The target is PTS sugar transporter subunit IIA from Spirochaetales, possibly a single domain of it.

Target sequence: MTLLEAIDKSMIKVPLTAASGKEVVEELVSLYADREGLLPGRKDEIISLIMARESLGSTAMENGIAIPHAKIPGLSKPAVMIGVSRLPVPFGDSEHKGTKIFFLVLAPEENPTEHIQILASIAKLCSSSLFVRMLESAKSADDVYQLFFD

Starting minibinder sequence: SERERRDRELAELARGVLEAALIGYGGDEDRALRWANNLFAPDLTPEQLRVVRRVAREVLAEHRRANA

Co-folded model of the target and the binder:
Amino acid sequence: MTLLEAIDKSMIKVPLTAASGKEVVEELVSLYADREGLLPGRKDEIISLIMARESLGSTAMENGIAIPHAKIPGLSKPAVMIGVSRLPVPFGDSEHKGTKIFFLVLAPEENPTEHIQILASIAKLCSSSLFVRMLESAKSADDVYQLFFD
Amino acid sequence: SERERRDRELAELARGVLEAALIGYGGDEDRALRWANNLFAPDLTPEQLRVVRRVAREVLAEHRRANA
């Protein structure tokens, strides 16, 4: 599954309302949990796995992007959630500048290179300062969605 | 072999990530490498890490030659 195949407009939140890194993860995982009808215990497990993985080495980049992610037991296919914050959110190594754009990736345990393909695609797109500025200026989930398909 | 195909695929992905990180960090090799490793290295087996480390040496050598 490619990044573009994983993009779903219903999994995009603009603006994020969270003020902390954990709250951003909670807000984005809630989109996924609501779509999938997850029980609260499963949602909490996913949030914990993401936070544990981030603690091993921050995915925050100086340009205001972060790619929090984790392998999720029992997941059958990848999921990608995207959030854009109006204000910088403290996240990992980005404490001085903060993070405004979050790509949250959930990965199956069975195929370790599939999610690496998604992570690499995000990194390549976000190496473009124009693309990052367009994400930062998005006013809606539709604006973000169109950046991938236009 | 299947392993050889997966190693080539991993090498291509790792190259792309480090190249993107070098752009994102304005050519700062230490910060780019740290970020690229943080992105997916915890998810790799020791054998896969050897592939990624070899690729990282190649990319950094190319970057240094291009900026010499």

All structures and binding effects described here were computed, and none was measured.

## Candidate 1: E9R

For E9R, the computed result was essentially unaltered binding. On the binder's first helix, Glu9 had only grazed target Thr113, whereas Arg9 rested against it. The charge reversal and closer contact brought no evident benefit, and the starting design remained the reference.

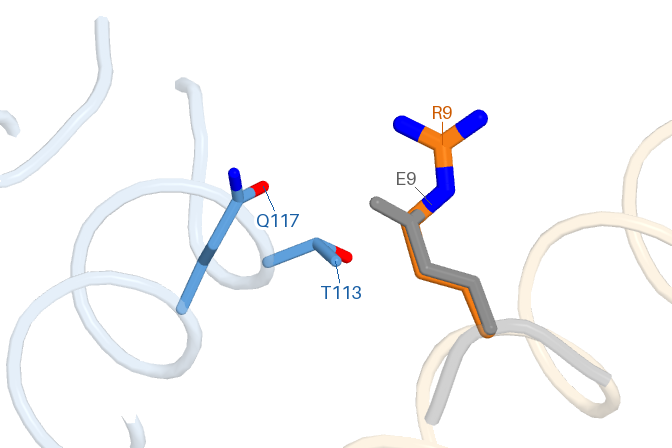
E9R near target Thr113 and Gln117, with the old side chain gray, the new one orange and target residues blue. Dashes in these pictures mark polar contacts in a single prediction; a bond that most other predictions lack is treated as absent in the text.

## Candidate 2: G16W+D43G

G16W+D43G made the binder stick less tightly in the prediction. Trp16, on the first helix, leaned on target Lys124, which glycine had hardly reached. On the second helix, Gly43 gave up the aspartate's hydrogen bonds to target Lys71 and His115. That loss may have outweighed the new contact, though neither substitution was tested alone.

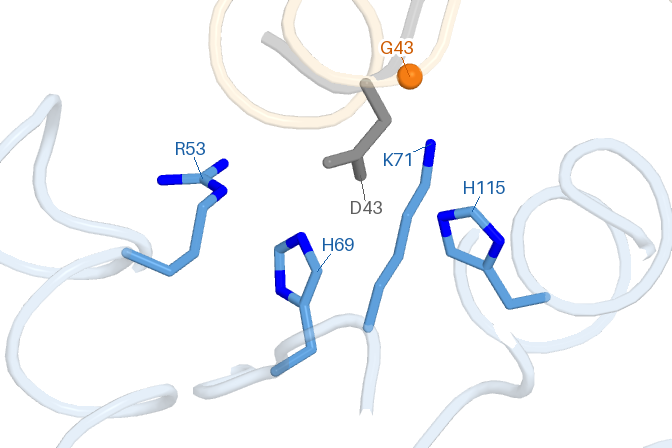
D43G with target Arg53, His69, Lys71 and His115.

## Candidate 3: G16D+L39Q

With G16D+L39Q, the binder was expected to bind less strongly. Asp16 formed a salt bridge to target Lys124. Leu39, on the second helix, had nestled against target Thr59, Ile67 and Leu119, but Gln39 kept only a backbone hydrogen bond to target His69. A polar amide probably suited this largely nonpolar patch poorly.

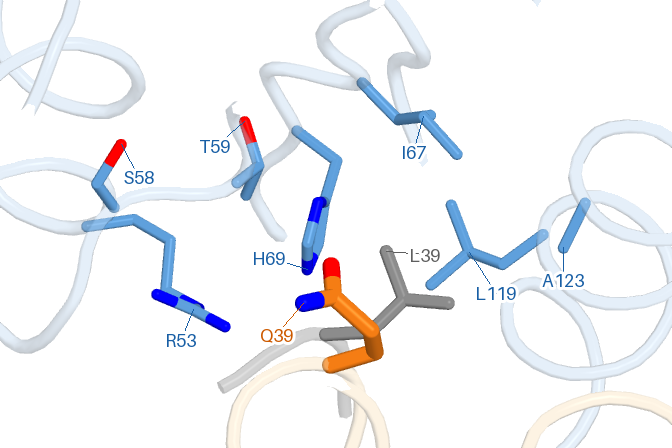
L39Q among target Thr59, Ile67, His69 and Leu119.

## Candidate 4: G24A+P42A

The calculation for G24A+P42A gave tighter binding, and this candidate became the reference. Ala24, on the first helix, reached target Met61, where glycine had made no lasting contact. Ala42, on the second, lost proline's contact with target Arg53, while binder Asp43 gained a salt bridge to target Lys71. The gain could not be assigned to either substitution.

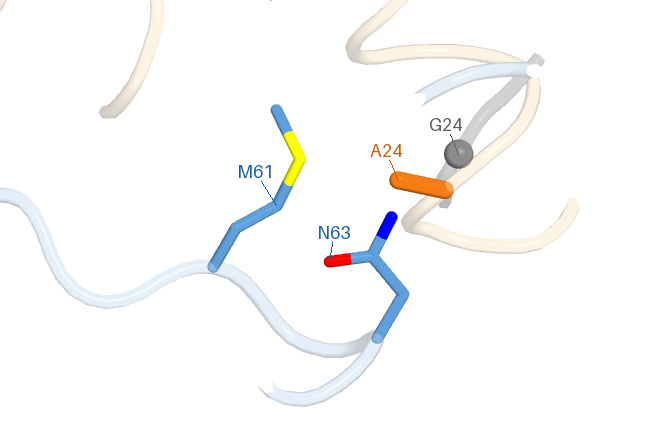
G24A beside target Met61 and Asn63.

## Candidate 5: I23M+D43P

I23M+D43P made the modelled binder stick far less tightly. Met23 lost the contact that isoleucine had made from the first helix to target Ser127. Pro43 lay against target His115 but could not keep the salt bridge to Lys71. Binder Leu13 and Ala20 also lost contacts, suggesting that the first helix had shifted.

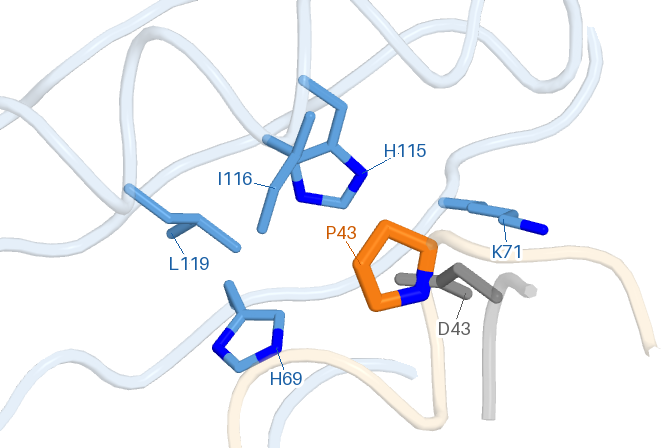
D43P near target His69, Lys71 and His115.

## Candidate 6: F40L+V55A

Carrying F40L+V55A, the binder was predicted to bind more strongly, and both substitutions joined the reference. Leu40, on the second helix, touched target Ile116 as phenylalanine had. Position 55, on the third helix, made no lasting target contact either way. Binder Leu39 regained contacts with target Arg53 and Thr59, so the helix may have settled better, but the contacts did not reveal which substitution mattered.

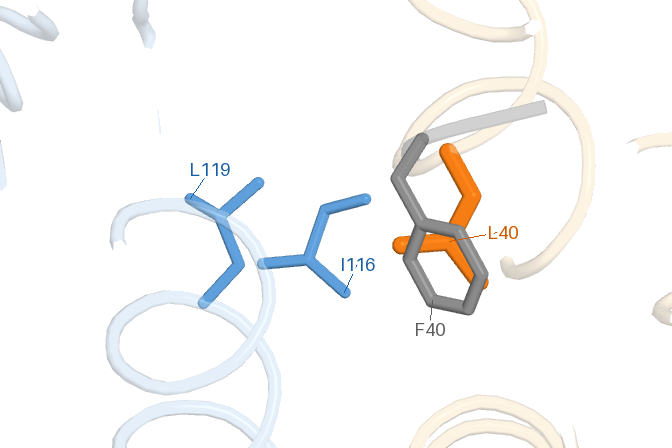
F40L beside target Ile116 and Leu119.

## Candidate 7: W35F

Computed binding was weaker for W35F. From the second helix, Trp35 had hydrogen-bonded to the backbone of target Thr59 and contacted Met61, Ile67 and Ala123. Phe35 stayed against the Thr59–Met61 loop but lost the bond and the reach to Ile67 and Ala123. Tryptophan's larger ring and NH donor probably both mattered.

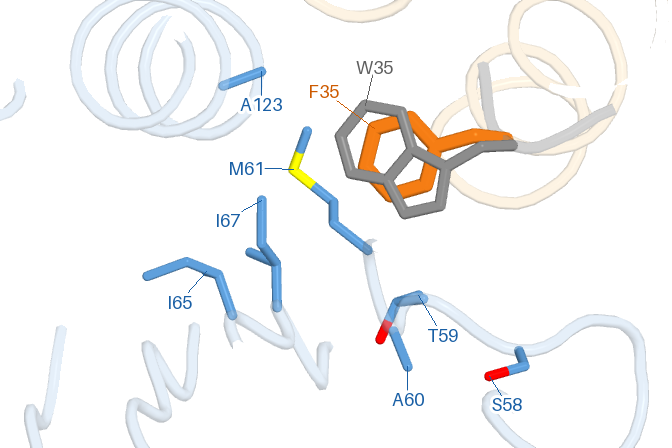
W35F with target Thr59, Ala60, Met61, Ile67 and Ala123.

## Candidate 8: L39V

L39V loosened the binder's predicted hold. Val39 still touched target Leu119 but lost Thr59 and Ile67, along with the backbone hydrogen bonds to Arg53 and His69. Being nonpolar was apparently not enough: the shorter, branched valine seemed unable to fill the space as leucine did.

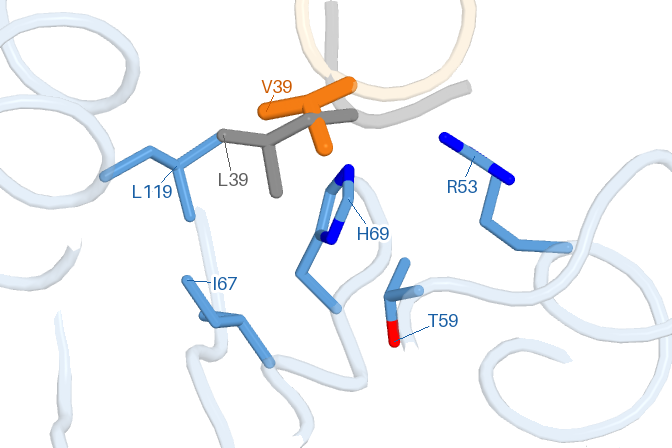
L39V among target Arg53, Thr59, Ile67, His69 and Leu119.

## Candidate 9: L13Y

With L13Y, the binder was expected to bind about as strongly, and the reference stayed. Tyr13 lay against target Ile116, Gln117 and Ala120, just as leucine had. This first-helix site seemed to have room for a ring, but the hydroxyl found no lasting partner.

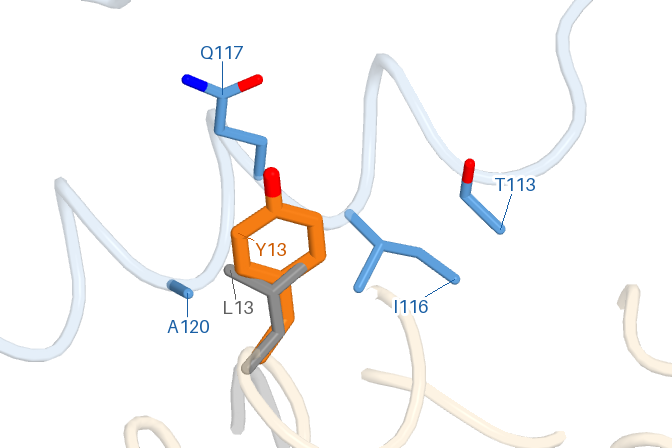
L13Y beside target Ile116, Gln117 and Ala120.

## Candidate 10: N38T+D43S

For N38T+D43S, the computed result was much weaker binding. Thr38, on the second helix, kept its contacts with target Arg53 and Gly57 but lost asparagine's hydrogen bond to the Ser58 backbone. Ser43, shorter than aspartate and uncharged, lost the bond to target His115 and only brushed its surroundings. Both residues were still polar, but apparently lacked the necessary reach or geometry.

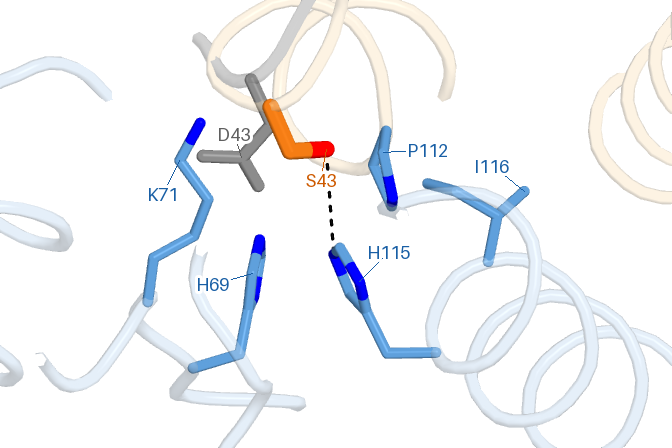
D43S near target Lys71, Pro112, His115 and Ile116.

## Candidate 11: A42P

A42P made the binder stick more tightly in the model, and this return to the starting residue entered the reference. Alanine had touched target Arg53, while proline also reached Leu56. Binder Asp43 gained a salt bridge to Arg53, although some hydrogen bonds nearby were lost. The rigid ring may have helped position its neighbour. A substitution kept as part of a pair was thus worth retesting alone.

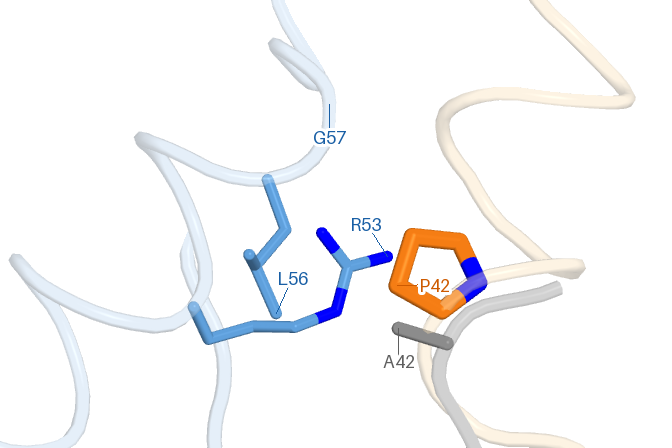
A42P with target Arg53, Leu56 and Gly57.

## Candidate 12: A20V+I23F

Given A20V+I23F, the binder was predicted to bind far less strongly. Ala20 had touched target Ala123, and Val20 added Lys124 and Ser127. Phe23 kept isoleucine's contact with Ser127. However, binder Trp35 lost target Ile67, suggesting that extra bulk on the first helix propped the surfaces apart.

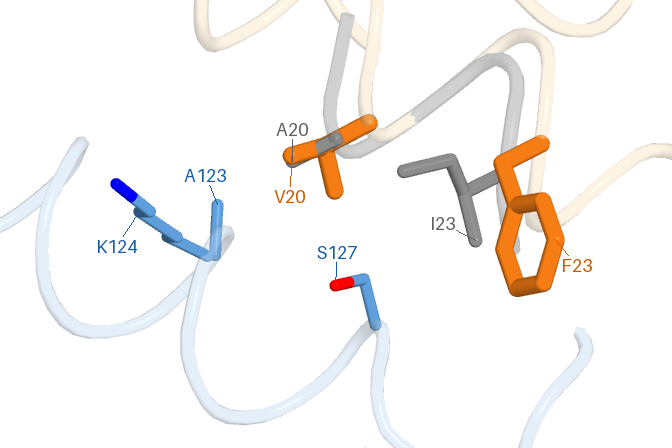
A20V+I23F against target Ala123, Lys124 and Ser127.

## Candidate 13: A20I+Y25I

The calculation for A20I+Y25I gave much weaker binding. Ile20 added a contact with target Lys124, but binder Trp35 again lost target Ile67, consistent with crowding. Tyr25, on the first helix, had covered target Met61 and Glu62 and hydrogen-bonded to the Glu62 backbone. Ile25, with neither ring nor hydroxyl, only skimmed Glu62. Either substitution could have caused the drop.

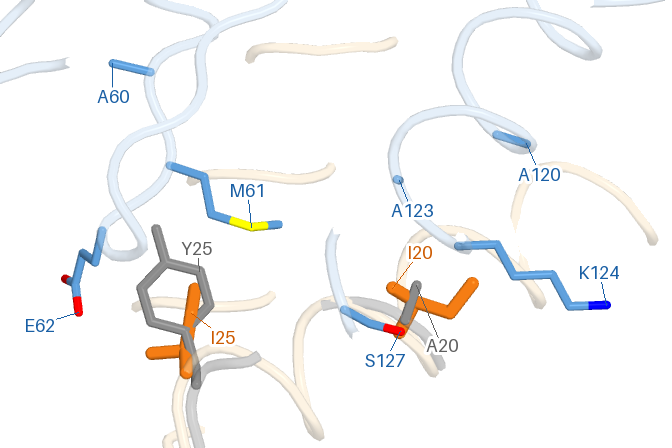
A20I+Y25I near target Met61, Glu62, Ala123 and Lys124.

## Candidate 14: A24W+L40H

A24W+L40H left the modelled binder sticking far less tightly. Trp24 kept target Met61, added Ala123 and Cys126, and hydrogen-bonded to the Cys126 backbone. Yet binder Ile23 and Tyr25 lost contacts, as if displaced by the large ring. His40 still touched target Ile116, though its polar ring may have been a poorer partner than leucine.

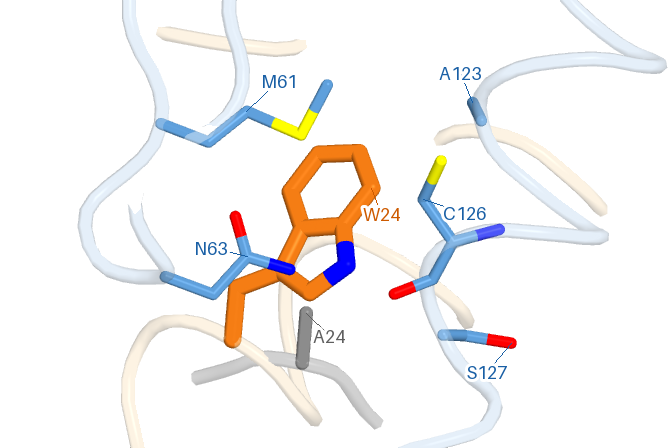
A24W with target Met61, Ala123, Cys126 and Ser127.

## Candidate 15: P42V

With P42V, the binder was expected to bind less strongly. Valine touched target Arg53 and Leu56 just as proline had, and binder Asn38 and Leu39 even regained hydrogen bonds. The contacts did not explain the decline. Proline's constrained backbone may have suited this reference, although alanine had appeared here in an earlier improvement.

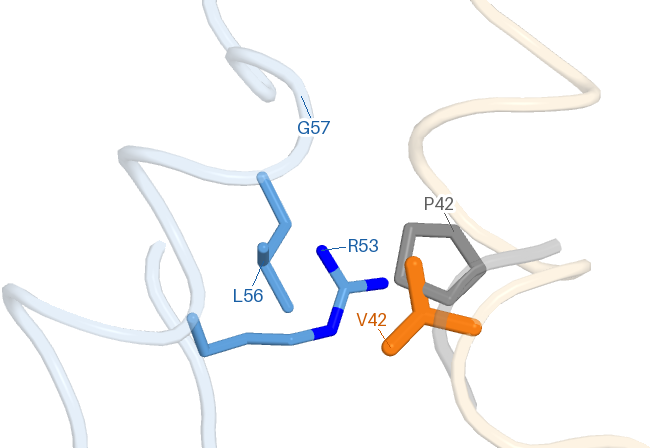
P42V beside target Arg53, Leu56 and Gly57.

## Candidate 16: I23S+W35I

Computed binding was much weaker for I23S+W35I. Ser23 lost isoleucine's contact with target Ser127. Ile35 kept only target Met61, giving up Ile67, Ala123 and the hydrogen bonds to the Thr59 and Ala60 backbone. This agreed with the W35F result, although Ser23 may have added to the damage.

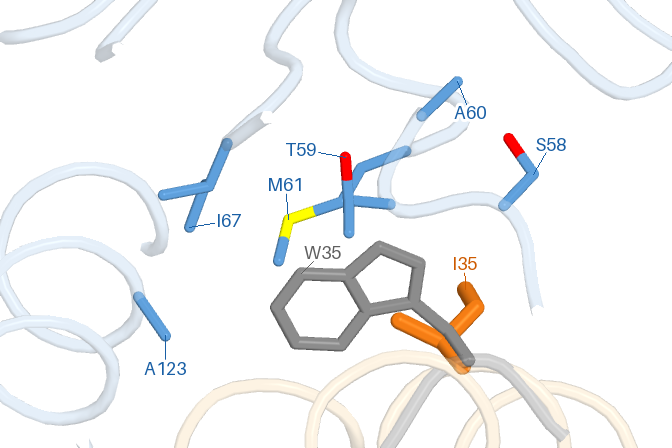
W35I among target Thr59, Ala60, Met61, Ile67 and Ala123.

## Candidate 17: L39R

L39R greatly weakened the binder's predicted hold. The complex could not be modelled reliably, so the arginine's contacts were unknown. A long, positively charged side chain would probably fit badly where leucine had met target Ile67 and Leu119, close to the like-charged Arg53.

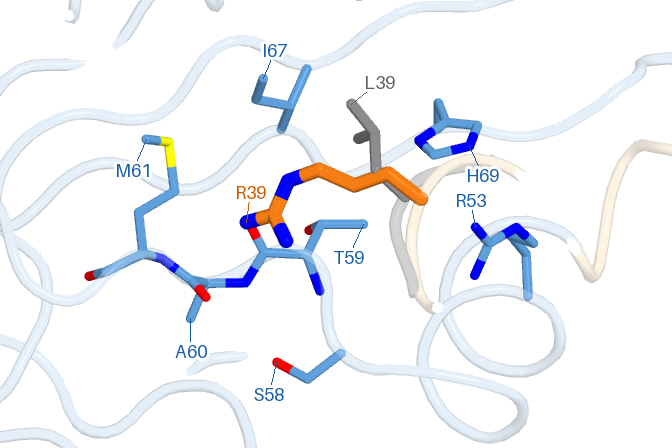
L39R with target Arg53, Thr59, Ile67 and His69.

## Candidate 18: A24G

With A24G, the binder was predicted to bind about as strongly, so Ala24 stayed. Gly24 made only glancing contact with target Met61, and binder Trp35 lost its hydrogen bond to the target Ala60 backbone. Alanine's methyl group evidently contributed little in this reference, which cautioned against crediting it with the earlier gain.

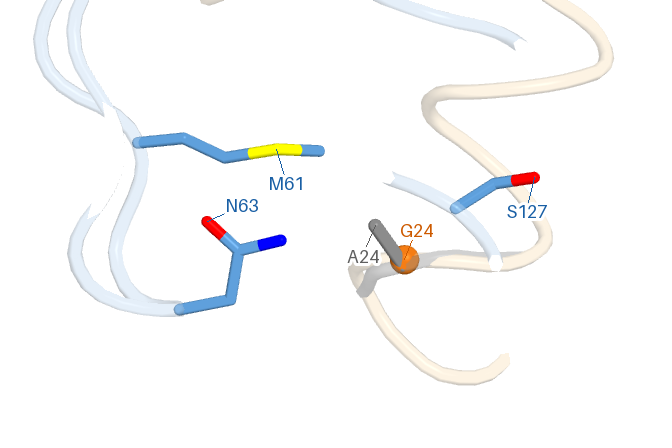
A24G near target Met61, Asn63 and Ser127.

## The resulting design

The best design was candidate 11, which differed from the start by G24A+F40L+V55A. Its predicted binding was far better than the starting design's, and its interface was modelled with confidence.

Final sequence: SERERRDRELAELARGVLEAALIAYGGDEDRALRWANNLLAPDLTPEQLRVVRRAAREVLAEHRRANA

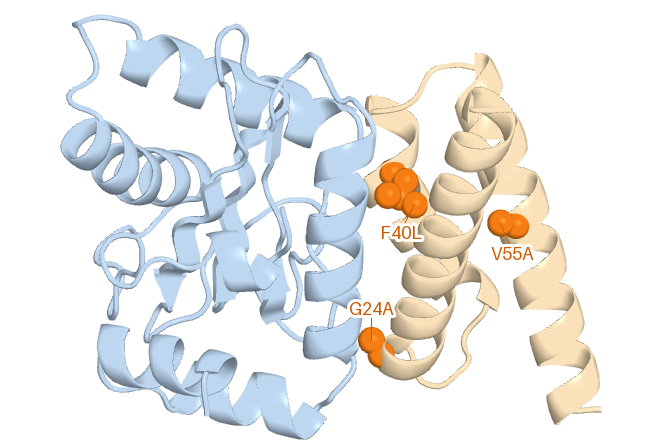
The final complex, with the target pale blue, the binder pale orange and side chains that differ from the start as orange spheres.

## What the predictions favored

On the binder's second helix, the predictions favored Trp35, which combined nonpolar contact with hydrogen bonding to the target's Thr59–Ala60 backbone, and Leu39, which fitted against target Thr59, Ile67 and Leu119. Single substitutions supported both, as well as Pro42 against target Arg53 and Leu56. Evidence from pairs favored Leu40 against target Ile116, Asn38 beside the Gly57 loop, and Asp43, whose carboxylate suited the basic, polar patch of Arg53, His69, Lys71 and His115. Binder Arg31 formed a salt bridge to target Glu62 but was never varied.

On the first helix, the predictions favored small residues at positions 20 and 24, with Ile23 against target Ser127 and Tyr25 over Met61 and Glu62, again mostly on evidence from pairs. Position 13 accepted leucine or tyrosine, position 9 accepted either charge tried, and the untested Val17 rested on target Ala120.

The changes to avoid were shrinking Trp35, placing a shorter, polar or charged residue at 39, removing the carboxylate at 43, and adding bulk at 20 or 24. New contacts did not improve predicted binding when they came at the expense of the surrounding fit.